The target is a nucleic acid-binding protein from Streptomyces, possibly a single domain of it: MSTDFPDDLVQLQRDLHATTADLKAFLDQHPGSPEPTDGWTDRPGEGYWRDRQREPSPGWSDDDKAREQELRQQLLDLIDQVHTHPYWESLTGPDLVKARMKLKHVDDEPDEG

The starting binder is a 72-residue minibinder: SNYYEFKEKIFNLLYQVIQELIDYYEEILKEYREVKENGGSESDIFELYKKMEDVRYDYGKDILLLLELLNQ

The site is helical. At one end, the target's L75, L76 and I79 form a hydrophobic patch bordered by its R72, D77 and D80. Beyond target H83 lies a second patch, made of the target's P94, L96, V97 and M101 and flanked by its R100 and K104. The binder lays two helices across both patches.

All structures here, and the effects of all sequence changes, are computed rather than measured. Mutations are always in the binder, and target residues are marked as such. Each step starts from the parent sequence, the best design so far.

Step 1 makes V17K in helix 1 and D54S in helix 2. V17 grazes target H83, and D54 grazes target M101. Computed binding goes down. The binder adopts a different pose, where neither new residue holds a contact. A long, charged lysine may fit poorly where valine sat, but the loss of the aspartate could also matter.

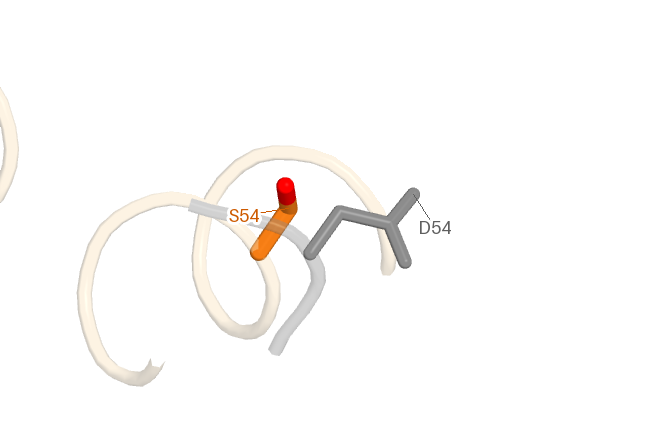
Overlay at D54S, with no target residue near enough to draw; close-ups show old side chains in gray, new ones in orange and target residues in blue. Dashes in these pictures mark polar contacts in a single prediction; the text counts only contacts that most of the models share.

Step 2 combines L13F, E20D, E27L and V55N. L13 rests on target D80 and H83, while E20 lies against target L96 and forms a salt bridge with target R100. E27 meets target P94, and V55 covers target V97 and M101. The variant ranks far lower, and no reliable pose emerges. Aspartate may be too short for the salt bridge, and phenylalanine too bulky for position 13.

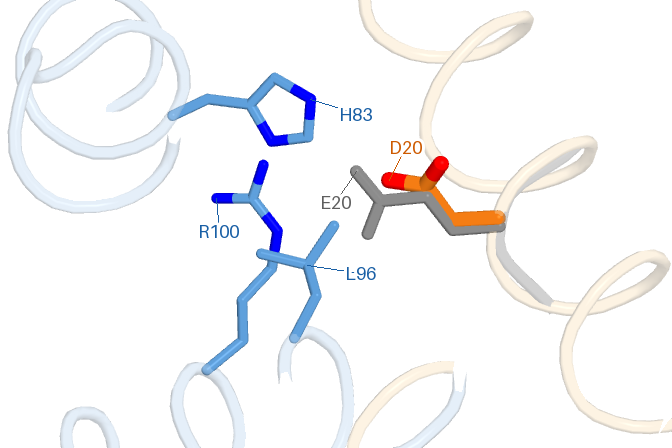
Overlay of E20D beside target H83, L96 and R100.

Step 3 introduces Y3E, Y4E, K9L and Y24F, all in helix 1. Y3 and Y4 have no lasting contacts. K9 lies across target L76 and D80 and pairs with target D77, and Y24 touches target P94 and V97. The calculation strongly disfavors the set and cannot place it confidently. Removing a lysine while adding two acids plausibly suits this acidic stretch of the target poorly.

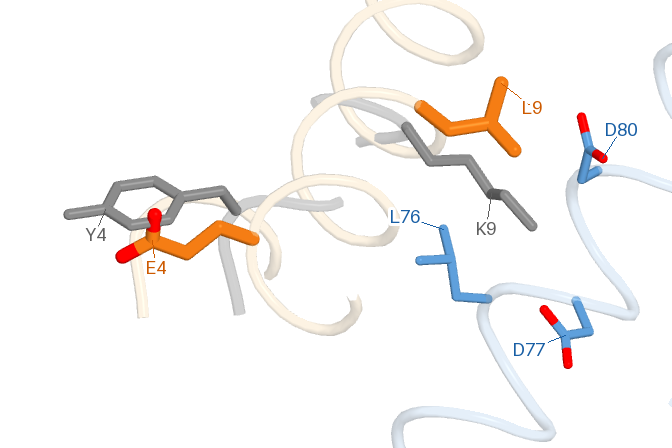
Overlay of Y4E and K9L with target L76, D77 and D80.

Step 4 makes F6M, Y24R, Y59V and L69K. F6 sits against target R72, Q73 and L76, and L69 against target R72, L75 and L76. Y24 and Y59 together cover target P94, V97 and M101. Computed binding drops sharply, leaving the pose uncertain. Both hydrophobic patches are offered smaller or charged partners, a likely cost that cannot be traced to one mutation.

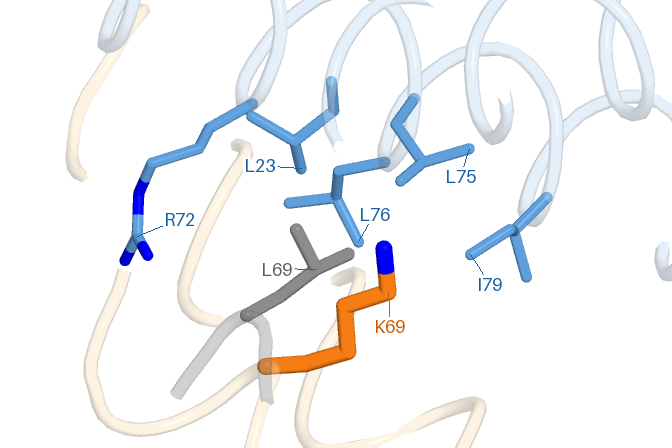
Overlay of L69K among target L23, R72, L75, L76 and I79.

Step 5 pairs L13S with Y59F. L13 contacts target D80 and H83, and Y59 contacts target V97 and M101. The pair ranks far below the parent sequence, with no dependable pose. Serine gives up most of the leucine's nonpolar surface in the middle of the interface, which seems the bigger change, though the tyrosine hydroxyl may also count.

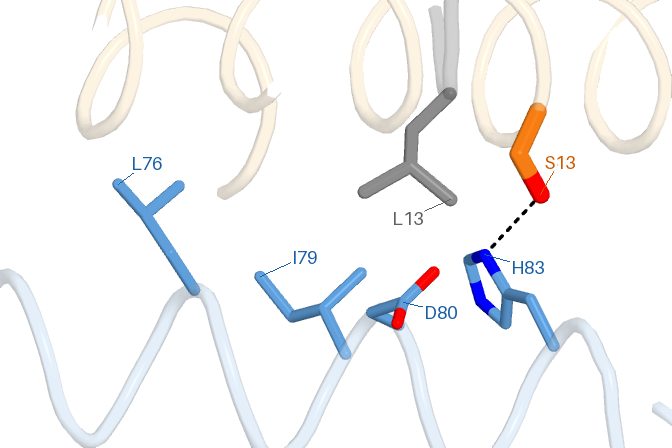
L13S with target L76, I79, D80 and H83.

Step 6 changes helix 2 with D58S, L69D, L70E and N71Y. D58 lies against target M101 and K104, L69 covers target R72, L75 and L76, and L70 and N71 only brush target R72. Computed binding falls steeply, and the binder has no clear placement. A carboxylate at position 69, facing two target leucines, is a plausible cause, since burying a charge is costly.

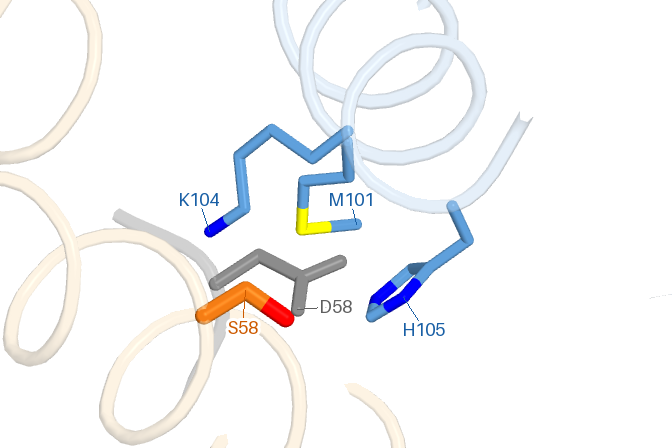
D58S near target M101, K104 and H105.

Step 7 makes V35L in helix 1 and E68S in helix 2. V35 has no stable target contact, and E68 skims target R72. The variant ranks higher and becomes the parent sequence. L35 still has no partner and S68 still only skims the arginine, so the contacts do not explain the gain.

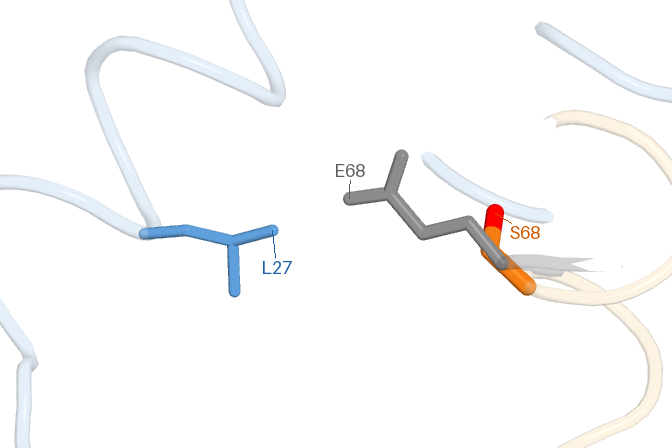
E68S with target L27.

Step 8 tries F6L and L65V. F6 spans target R72, Q73 and L76, and L65 rests on target I79. Computed binding goes down. L6 only grazes target Q73 and L76, while V65 reaches target L75 and I79. D58 trades a salt bridge with target K104 for a hydrogen bond to target H105, E20 loses a hydrogen bond to target H83, and V55 leaves target V97. The smaller side chain at position 6 probably covers the target helix less well than the ring.

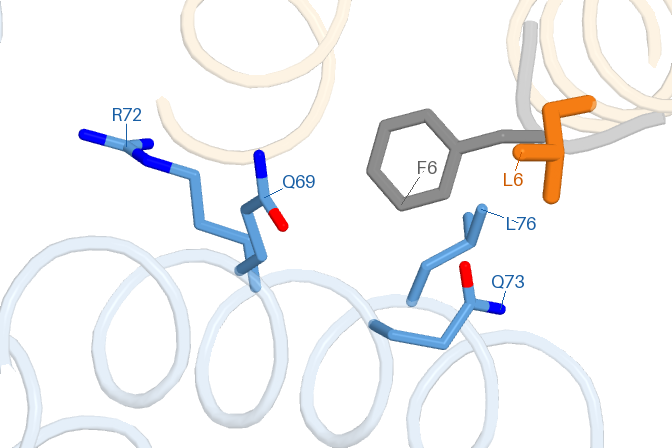
F6L beside target Q69, R72, Q73 and L76.

Step 9 brings I10A, Q16S, Y24F and L65Q. I10 touches target L76, Q16 hydrogen-bonds to target H83, Y24 covers target P94 and V97, and L65 meets target I79. The calculation favors this set, and all four mutations carry forward.

Q65 now hydrogen-bonds to target T20 while lying along target L75 and I79. S16 keeps the bond to target H83, F24 keeps target V97, and A10 just reaches target L76. Glutamine may suit the rim of the patch, with its stem on nonpolar residues and its amide at a hydroxyl, though its effect is not isolated. D58 switches to target H105 and E20 loses target H83 as in step 8, so those changes alone are unlikely to explain the gain.

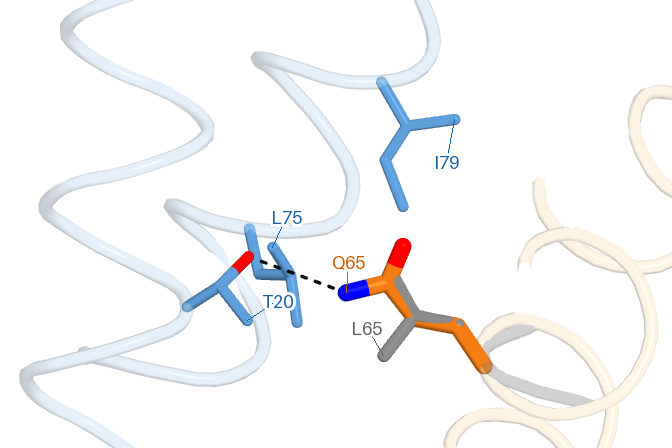
L65Q with target T20, L75 and I79.

Step 10 pairs Y3E with V17K. Y3 has no lasting contact, and V17 lightly touches target H83. The variant ranks far lower. The binder settles in another pose, with neither new residue engaged. V17K also accompanies a changed pose in step 1, which casts suspicion on the lysine.

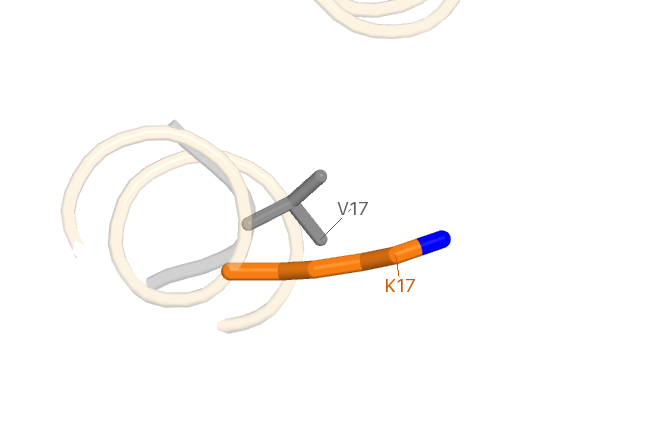
Overlay at V17K, with no target residue in drawing range.

Step 11 makes N2A in the N-terminal loop and I28K in helix 1, where neither old residue holds a target contact. Computed binding is essentially unchanged, and the parent sequence stays. K28 and F24 both pick up target P94, but extra contact at this edge appears to add little.

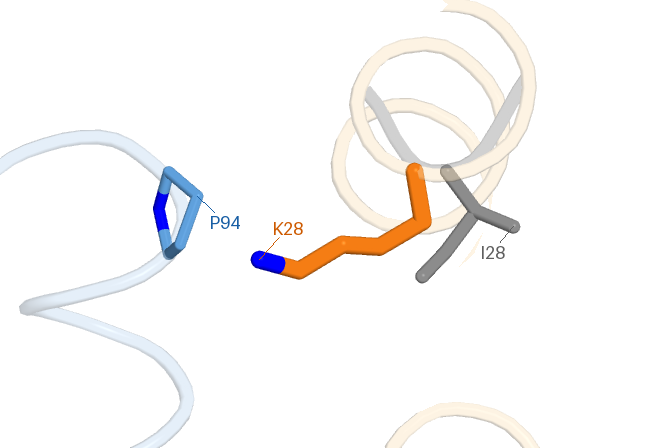
I28K next to target P94.

Step 12 combines F6V, K9R, S16T and Q65H. F6 covers target R72, Q73 and L76, K9 pairs with target D77 and D80, and S16 and Q65 hydrogen-bond to target H83 and T20 respectively. The calculation strongly disfavors the combination. The pose shifts, both hydrogen bonds vanish, V6 makes only glancing contact, and L13 and E27 leave target H83 and P94. R9 retains both salt bridges, suggesting that charge pairing cannot hold the interface by itself.

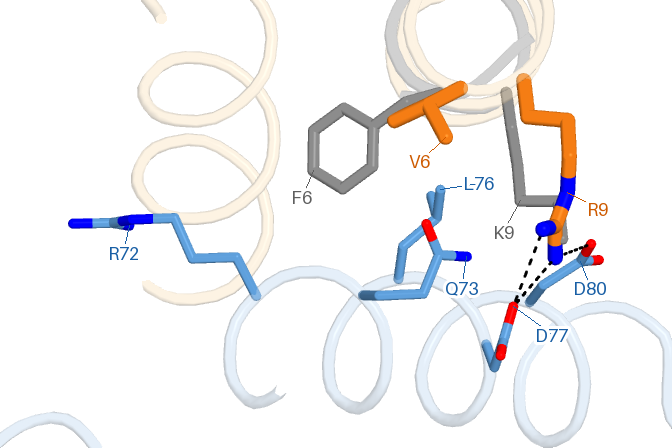
K9R and F6V with target R72, Q73, L76, D77 and D80.

Step 13 makes K9Q, V17L, I22K and Q65L. K9 bridges target D77 and D80, V17 grazes target H83, I22 has no partner, and Q65 contacts target T20, L75 and I79. Computed binding goes far down. In the different pose that results, Q9, L17 and L65 hold no contacts, and K22 brushes target Q73. Earlier parent sequences accommodate L65, so the lost charge at position 9 or the larger residue at 17 seems a likelier cause.

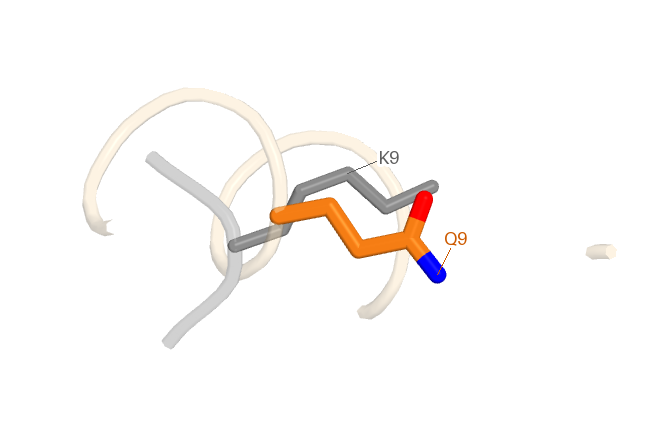
Overlay at K9Q, with no target residue near enough to show.

Step 14 introduces K7N, V17A, D54S and V55A. K7 sits near the similarly charged target R72, V17 and D54 skim target H83 and M101, and V55 rests on target V97 and M101. The variant ranks much lower. The pose shifts, none of the new residues keeps a contact, and S16 no longer lies against target H83. Any relief of charge repulsion is apparently outweighed, perhaps by the trimming of the other side chains.

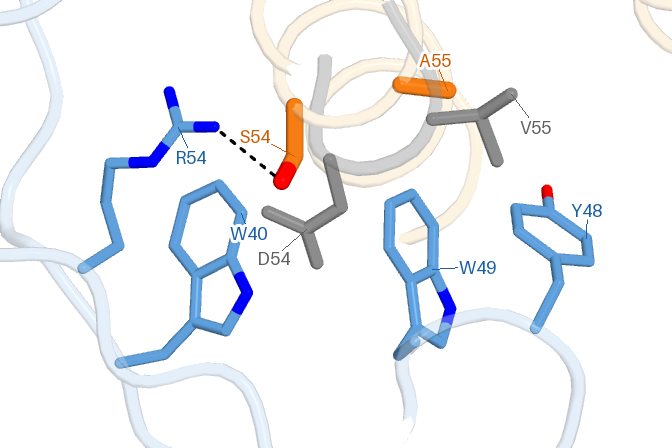
Overlay of V55A and D54S with target W40, Y48, W49 and R54.

Step 15 makes K36E in helix 1 and L67K in helix 2. Neither old residue engages the target. The variant ranks about level with the parent sequence and is not kept. The new residues make no steady contacts either, which probably explains why the charge changes are tolerated.

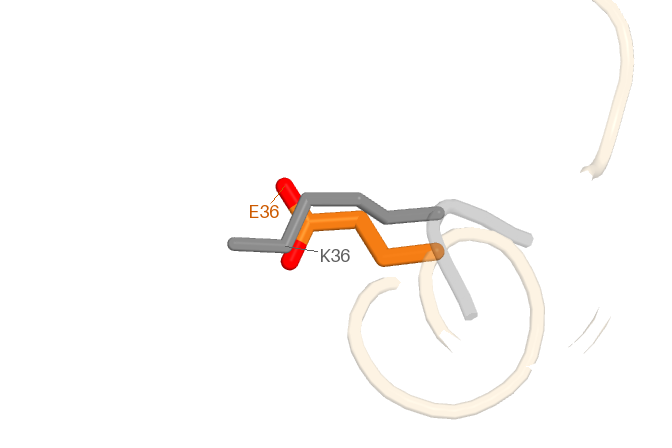
K36E, with no target residue close enough to draw.

Step 16 tries F6M, A10L, F24M and L66Y. F6 covers target R72, Q73 and L76, A10 grazes target L76, F24 meets target V97, and L66 meets target I79. Computed binding drops a long way, and no trustworthy pose remains. The replacements are all largely hydrophobic, so shape probably matters: flexible methionines replace flat rings, and positions 10 and 66 gain bulk.

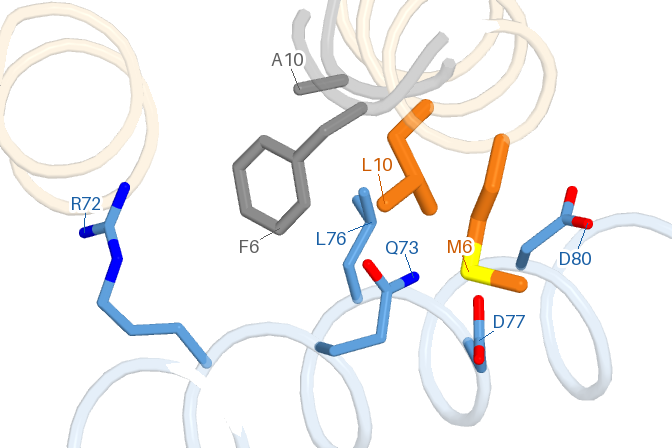
Overlay of F6M and A10L with target R72, Q73, L76, D77 and D80.

Step 17 combines A10I, S16N, D62N and L69S. A10 skims target L76, S16 bonds to target H83, D62 pairs with target K104, and L69 lies on target R72, L75 and L76. The set is heavily disfavored by the calculation, and its pose is unresolved. The starting binder accommodates I10, so suspicion falls more on the lost leucine, the neutralized aspartate or the altered partner for the histidine.

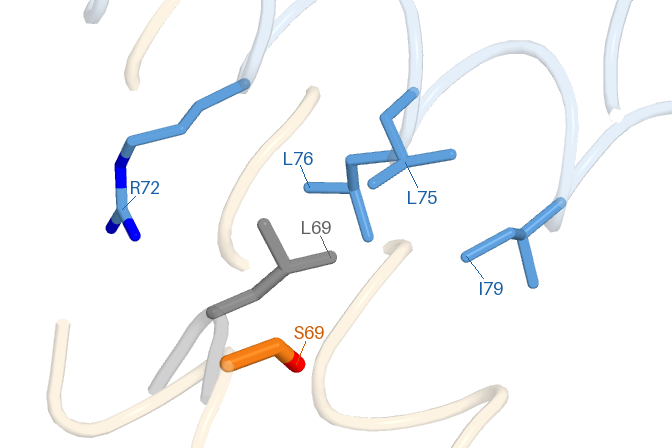
Overlay of L69S with target R72, L75, L76 and I79.

Step 18 makes Y3E, I18S, Y32K and V55A. Of the old residues only V55 has steady contacts, with target V97 and M101. Computed binding stays about the same, and the parent sequence is retained. A55 just reaches those two residues, F24 gains target P94, and S68 loses a backbone hydrogen bond to target R72. Tolerance of Y3E and V55A here suggests that their companions drive the losses in steps 3, 10 and 14, pointing to V17K in step 10.

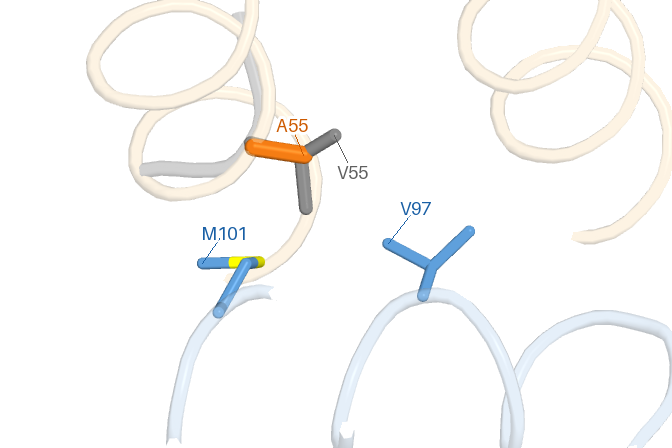
V55A beside target V97 and M101.

Step 19 brings A10V, L29Q, D54S and D62S. A10 and D54 lightly touch target L76 and M101, L29 has no partner, and D62 forms a salt bridge with target K104. The variant ranks lower. It takes a different pose, where Q29 hydrogen-bonds to target E35 and the other new residues lack contacts. Removing two acids, including the partner of target K104, may loosen helix 2 from its original site.

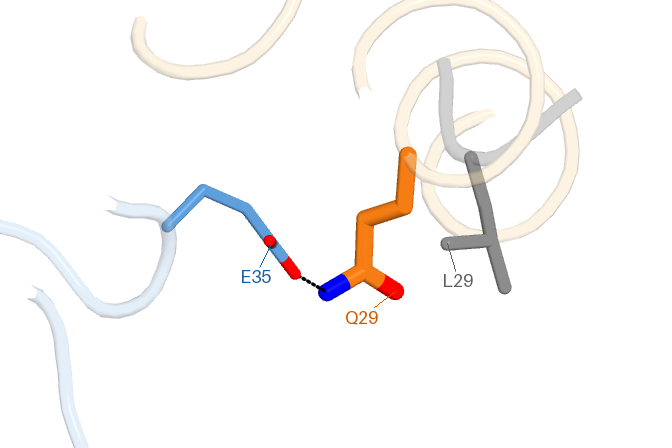
Overlay of L29Q with target E35.

The best design overall comes from step 9. It ranks above the start and carries I10A, Q16S, Y24F, V35L, L65Q and E68S: SNYYEFKEKAFNLLYSVIQELIDFYEEILKEYRELKENGGSESDIFELYKKMEDVRYDYGKDILQLLSLLNQ

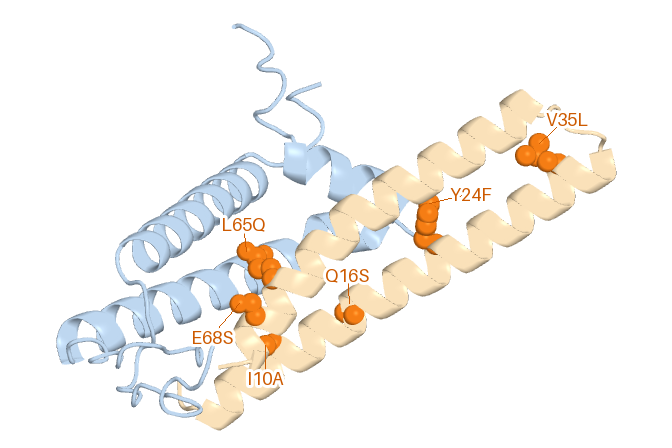
The final complex, with the target in pale blue, the binder in pale orange and side chains that differ from the start as orange spheres.

The predictions favor a binder that covers both hydrophobic patches and matches the charges around them, although grouped mutations leave each position's role an inference. On the patch around target L76 and I79, they favor an aromatic ring at binder position 6 and leucines at 66 and 69, with a glutamine at 65 that also reaches target T20. In the middle, they favor a positive residue such as K9 opposite target D77 and D80, with L13 and a small hydrogen-bonding S16 against target H83. Around target V97 and M101, the preferred design has aromatic residues at 24 and 59 and a small nonpolar one at 55. Its acids E20, D58 and D62 meet target R100, H105 and K104 respectively.

The calculation disfavors variants that remove the ring at 6, neutralize 9 or 62, replace L13, or put a polar or charged residue at 69. Every variant that alters V17 or D54 also ranks lower and changes pose, so light contact does not mean a position is free to change. New charges appear best tolerated at the edge of the interface or away from it, at binder positions such as 28, 32, 36 and 67.